The target is a probable nicotinate-nucleotide adenylyltransferase from Candidatus Cloacimonadota.

Target sequence: MKTVELLRGSFAILGGSFDPVHNGHIYLAREVLSRTPVSKVLMVPAYRHNFKKKDIFLDYDLRLELLKKAIQNCNLLKFVSQPAEEFSTPIEVWDSERGESGYTSDLIRKLKGELPDQNFAFIIGADNLEKLHLWHDYQWLKENVIFIVLPRPNAIIPCNILSEITHHFLDIPMCEISSTQIRSRIARGQSITGMVDPTIEEEIIRSFNE

Starting minibinder: MTKREKLKELVRKFEALEFRLNLALMKRLDELYPPDTPEGKEARYRIHREVIKAFREAAKKAIRRFEESQ

Here is the predicted structure of the unmutated complex.
Amino acid sequence: MKTVELLRGSFAILGGSFDPVHNGHIYLAREVLSRTPVSKVLMVPAYRHNFKKKDIFLDYDLRLELLKKAIQNCNLLKFVSQPAEEFSTPIEVWDSERGESGYTSDLIRKLKGELPDQNFAFIIGADNLEKLHLWHDYQWLKENVIFIVLPRPNAIIPCNILSEITHHFLDIPMCEISSTQIRSRIARGQSITGMVDPTIEEEIIRSFNE
Amino acid sequence: MTKREKLKELVRKFEALEFRLNLALMKRLDELYPPDTPEGKEARYRIHREVIKAFREAAKKAIRRFEESQ
């Protein structure tokens, strides 16, 4: 059985700060749905206001709200007039990290506890593979999680780690849009038009200019 | 392929086309309108919103026509 077929019916987790959400995030979610047999992509924003590691500029509830608006406004399945269960929105925003550790192993354990018959996959950039064995509870992760690996420029691909995990490489074009780019443009008073969904663009700009 | 599978494929094709439209429009607007003047920013914002709104309305019509057809 090819590894990609093990993804059938799984919920693929796309974690991140989404600070802010942008069209590149939606692109990734759609490419996973198009190129794998996963049934849903779950966008799961990081909860922690962790002053030690990275500046997360937008409040957690605002990041959740902006994600939900972006998904709702770009989801064209909503135009189907006779919806069935198989037409349900395949990209969802889950509030699963609220008050949690931030460890991927803890997240997936929580989700498996809530949905014991549901399989989960985790979307990871190739640049994170080198240190994946240092993630909290890596032994559990490699035994319980299927990884969907996204290409990254200059990523070192560790063959030893790949041999230990169940994974699928997703060969897709790299997206030019990043949250860092967006924040930099806002700081310089420059337009971010086209980088985010137009229905949330003004709210994003206001939120960073407060 | 069933009609329902064809409908899902149609929707996904419109979603992919919207993303490519966003990228092309972003690059063209960067060429035509200054990103850092009030007039340039307003023009970029208005044009992008109008184009994407029109695209989504056209996609809705096409999806509904497919549902109504054989």

All structures and outcomes here are computed predictions, untested by experiment.

## Design 1

The binder's first helix takes arginine 4 to histidine, and its second takes histidine 48 to tyrosine. Arg4 lies against target Phe87 and forms a salt bridge with Glu86, while His48 rests on target Thr193, Gly194 and Pro198. The pair is predicted to boost binding and becomes the current lead. His4 keeps both neighbors, now hydrogen-bonding to Glu86. Tyr48 may cover its loop better with a larger ring, though neither substitution can be credited alone.

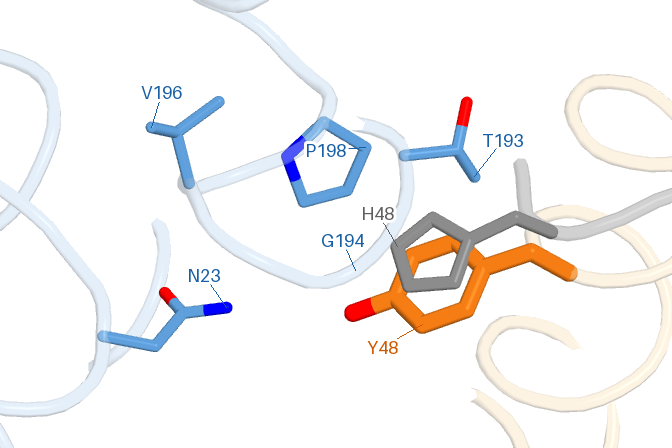
Histidine 48 to tyrosine near target Thr193, Gly194 and Pro198, with the old side chain gray, the new one orange and target residues blue. In every panel, a dashed line is a polar contact in that particular model; the text follows the consensus of the predictions, so the two can differ.

## Design 2

Arginine 12 to asparagine alters a residue grazing target Leu33 and Pro90. It comes with tyrosine 45 to arginine, where the ring meets target Glu201 and hydrogen-bonds to Glu202. The calculation disfavors this design. Asn12 touches target Ser34 and Arg45 forms a salt bridge with Glu202, so the contacts leave the setback unexplained.

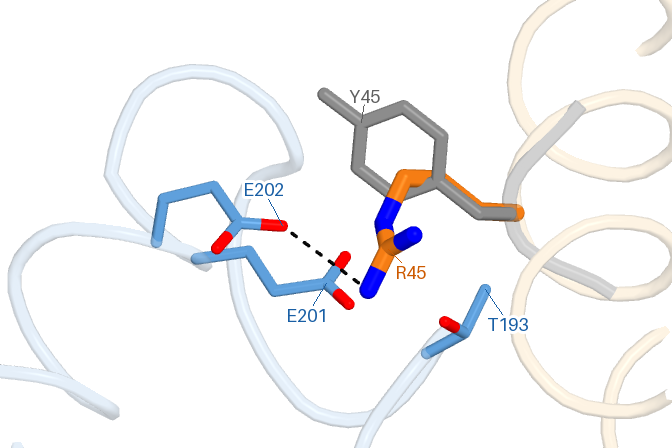
Tyrosine 45 to arginine near target Glu201 and Glu202.

## Design 3

Tyrosine 48 to leucine replaces the ring covering target Thr193, Gly194 and Pro198. This is predicted to diminish binding sharply. Leu48 reaches only Thr193, suggesting that a branched hydrophobic side chain cannot match a flat ring here.

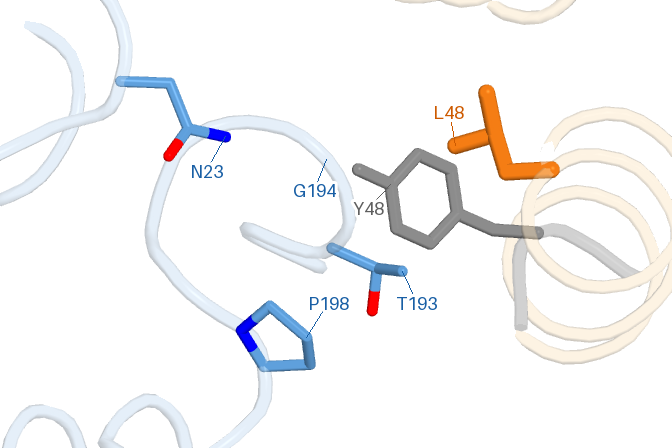
Tyrosine 48 to leucine near target Thr193, Gly194 and Pro198.

## Design 4

Tyrosine 48 to glycine, at the same loop, is paired with isoleucine 63 to serine, which alters a contact with target Phe79 and Val80. The design is strongly disfavored by the calculation. Neither new residue holds a steady contact. Lost packing probably contributes, and glycine may also loosen the helix.

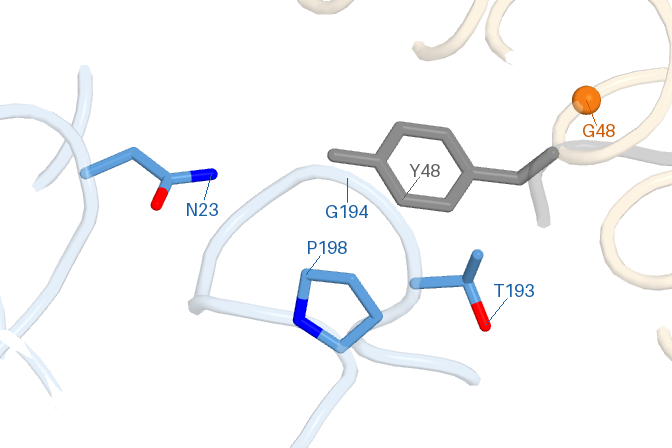
Tyrosine 48 to glycine near target Thr193, Gly194 and Pro198.

## Design 5

Aspartate 36 to glutamate lengthens a binder loop residue that skims target Gly189 and Gln190, while tyrosine 48 to lysine replaces the ring on target Pro198 and its neighbors. Together they are predicted to diminish binding greatly. The binder's placement is too uncertain to assign contacts or a cause.

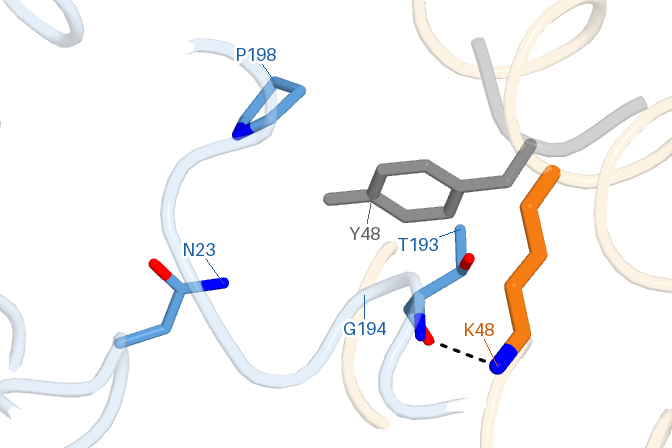
Tyrosine 48 to lysine near target Thr193, Gly194 and Pro198.

## Design 6

Tyrosine 45 to arginine now comes alone, replacing the ring beside target Glu201 and Glu202. The calculation favors it, making this the current lead. Arg45 forms a salt bridge with Glu202, and positive charge plausibly suits this acidic stretch of helix. By comparison, Asn12 looks responsible for the result of design 2.

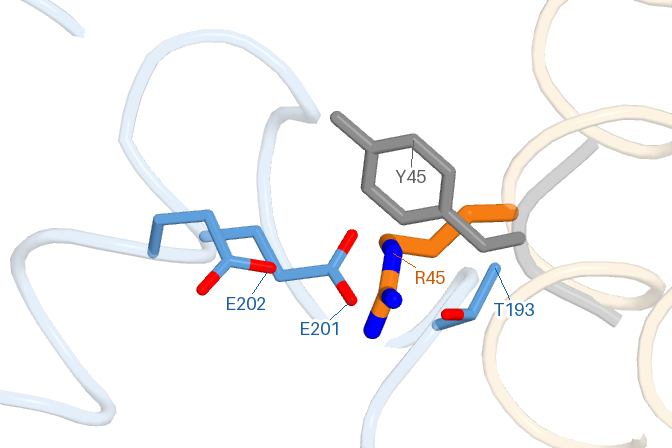
Tyrosine 45 to arginine beside target Thr193, Glu201 and Glu202.

## Design 7

Tyrosine 48 to arginine puts a long, charged side chain where the ring contacts target Thr193, Gly194 and Pro198. The substitution is heavily disfavored by the calculation. Arg48 retains Thr193 and Pro198 but misses Gly194. Reach alone seems insufficient, and this uncharged patch may accommodate a charge poorly.

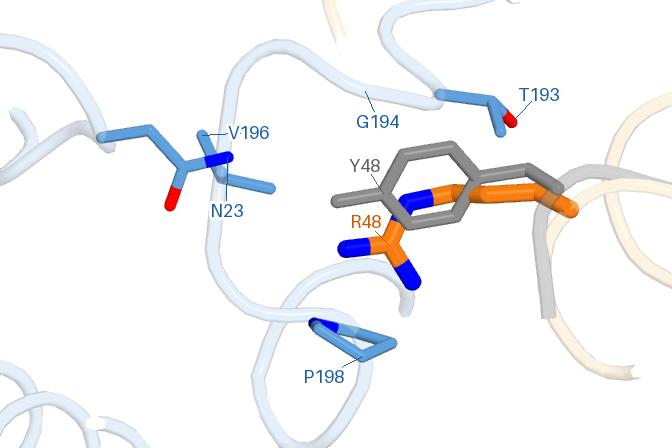
Tyrosine 48 to arginine near target Thr193, Gly194 and Pro198.

## Design 8

Tyrosine 48 to valine, again on that patch, accompanies glutamate 67 to valine. Glu67 lies against target Val80 and hydrogen-bonds to the side chain and backbone of Ser81. The combination is predicted to diminish binding severely. Val48 touches only Thr193, and Val67 merely brushes Val80. Lost ring coverage and lost hydrogen bonds could both matter.

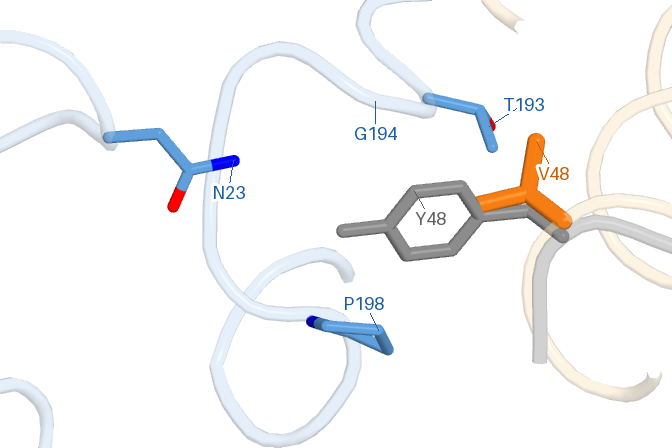
Tyrosine 48 to valine near target Thr193, Gly194 and Pro198.

## Design 9

Glutamate 18 to leucine replaces a salt-bridge partner of target Arg30, and lysine 60 to tryptophan enlarges a residue resting on target Phe79. The calculation disfavors the pair. Leu18 makes no lasting contact, while Trp60 spreads over target Asn75, Leu76, Lys78 and Phe79. The binder shifts and its first helix loses contacts with target Leu77 and Phe87, which may outweigh the added packing.

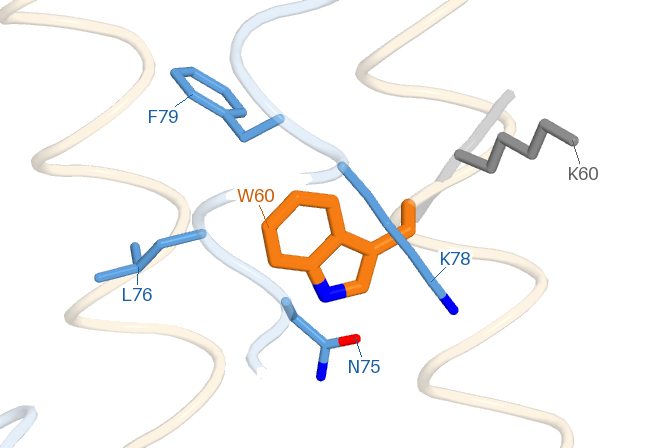
Lysine 60 to tryptophan near target Asn75, Leu76, Lys78 and Phe79.

## Design 10

Methionine 26 to phenylalanine changes a residue nestled against target Ile177, Gly194 and Met195. Arginine 44 to tyrosine changes one lying on target Ser191 and Thr193, near the like charge of Arg185. This design is predicted to diminish binding substantially. Phe26 keeps the same neighbors, while Tyr44 keeps only Thr193. Rigid rings may fit poorly here, enough to offset any relief of charge repulsion.

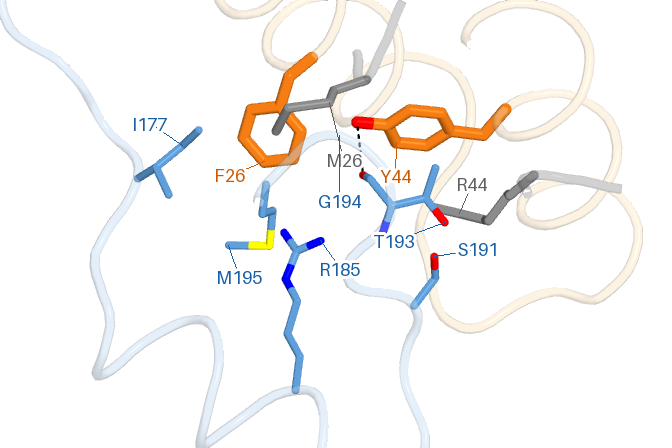
Methionine 26 to phenylalanine and arginine 44 to tyrosine, near target Ile177, Arg185, Thr193 and Met195.

## Design 11

The substitutions are arginine 12 to valine and leucine 23 to glutamate. In the current lead, Arg12 touches target Ser34 and Leu23 touches target Ile177. The result is disfavored by the calculation. Val12 still meets Ser34, but Glu23 has no steady partner, and binder Met26 loses target Ile177 and Met195. Charge may disturb this hydrophobic cluster, although losing Arg12 could also contribute.

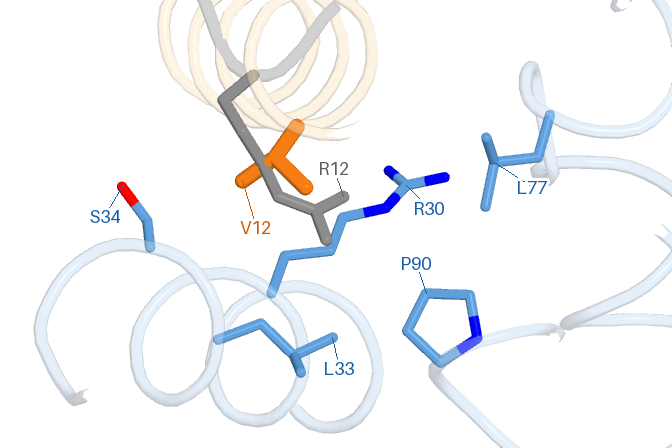
Arginine 12 to valine near target Leu33, Ser34 and Pro90.

## Design 12

Proline 35 to threonine alters the binder's loop, where Pro35 rests on target Gln190 and shares a backbone hydrogen bond with Ser191. Predicted binding is essentially unchanged, and the current lead stays. Thr35 loses Gln190 but keeps the backbone bond, which presumably does not need proline's side chain.

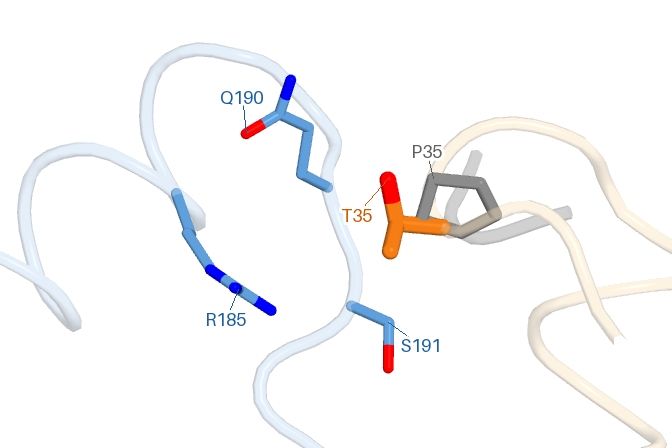
Proline 35 to threonine near target Gln190 and Ser191.

## Design 13

Arginine 20 to tyrosine replaces a residue with no steady target partner. Alongside it, lysine 41 to arginine changes one that touches target Gln190 and hydrogen-bonds to the Gly189 backbone. The pair is predicted to diminish binding. Tyr20 packs and hydrogen-bonds with target Tyr27, while Arg41 keeps the Gly189 bond and moves onto Ser191. Binder Arg44 loses target Thr193, but the contacts offer no clear explanation.

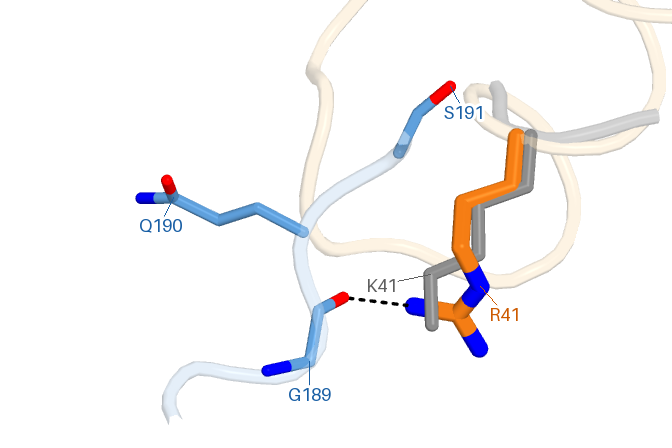
Lysine 41 to arginine near target Gly189, Gln190 and Ser191.

## Design 14

Phenylalanine 14 to leucine shrinks a residue at the fringe of target Leu76, and aspartate 30 to glutamate lengthens the salt-bridge partner of target Arg185. This design is favored by the calculation and becomes the current lead. Both new residues keep those contacts, while binder Tyr48 gains hydrogen bonds to target Asn23 and the Val196 backbone. Either substitution might let the binder settle into a better fit.

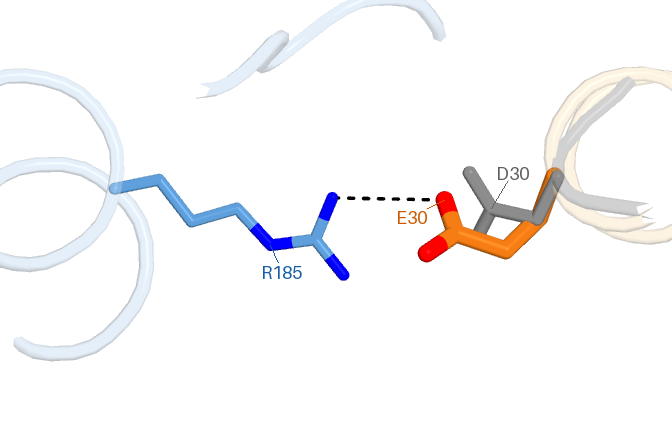
Aspartate 30 to glutamate beside target Arg185.

## Design 15

Glutamate 30 to aspartate shortens the partner of target Arg185 again, while glutamate 67 to asparagine changes the residue bonded to target Ser81. The calculation disfavors the combination. Asp30 keeps the salt bridge, but Asn67 only grazes target Phe79, probably too short for Ser81. Binder Tyr48 also loses its new hydrogen bonds, hinting that they depend on Glu30.

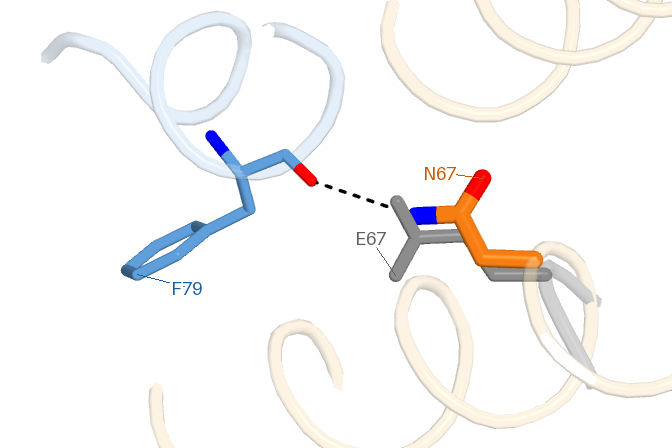
Glutamate 67 to asparagine near target Phe79, with the old binder laid onto the new pose.

## The best design and what the target wants

Design 14 is the best overall, with a confidently modelled interface and far better predicted binding than the start. It carries His4, Leu14, Glu30, Arg45 and Tyr48.

Final sequence: MTKHEKLKELVRKLEALEFRLNLALMKRLEELYPPDTPEGKEARRRIYREVIKAFREAAKKAIRRFEESQ

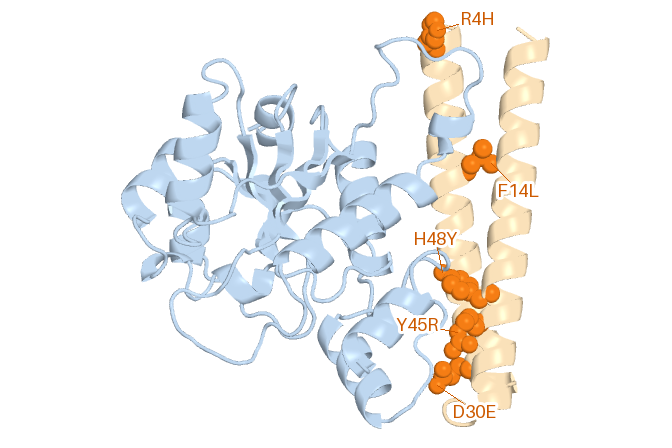
The final complex, with the target pale blue, the binder pale orange and side chains that differ from the start as orange spheres.

Above all, the predictions favor tyrosine at binder position 48, its ring covering target Thr193, Gly194 and Pro198 and its hydroxyl able to reach Asn23 and Val196. They also favor arginine at binder position 45, facing target Glu201 and Glu202. Evidence from paired substitutions supports binder Glu30 against target Arg185, Glu67 against target Ser81, and flexible Met26 and Arg44 along the loop around target Gly194.

The final model also seats hydrophobic binder Leu7, Val11 and Ile63 on the patch formed by target Leu76, Leu77, Phe79, Val80 and Phe87. Binder position 35 accepts proline or threonine.

The predictions argue against aliphatic or charged residues at binder position 48 and asparagine at 12. More tentatively, they discourage charge at binder position 23, shorter side chains at 67, and added rings at 20, 26, 44 or 60, even where these bring new contacts.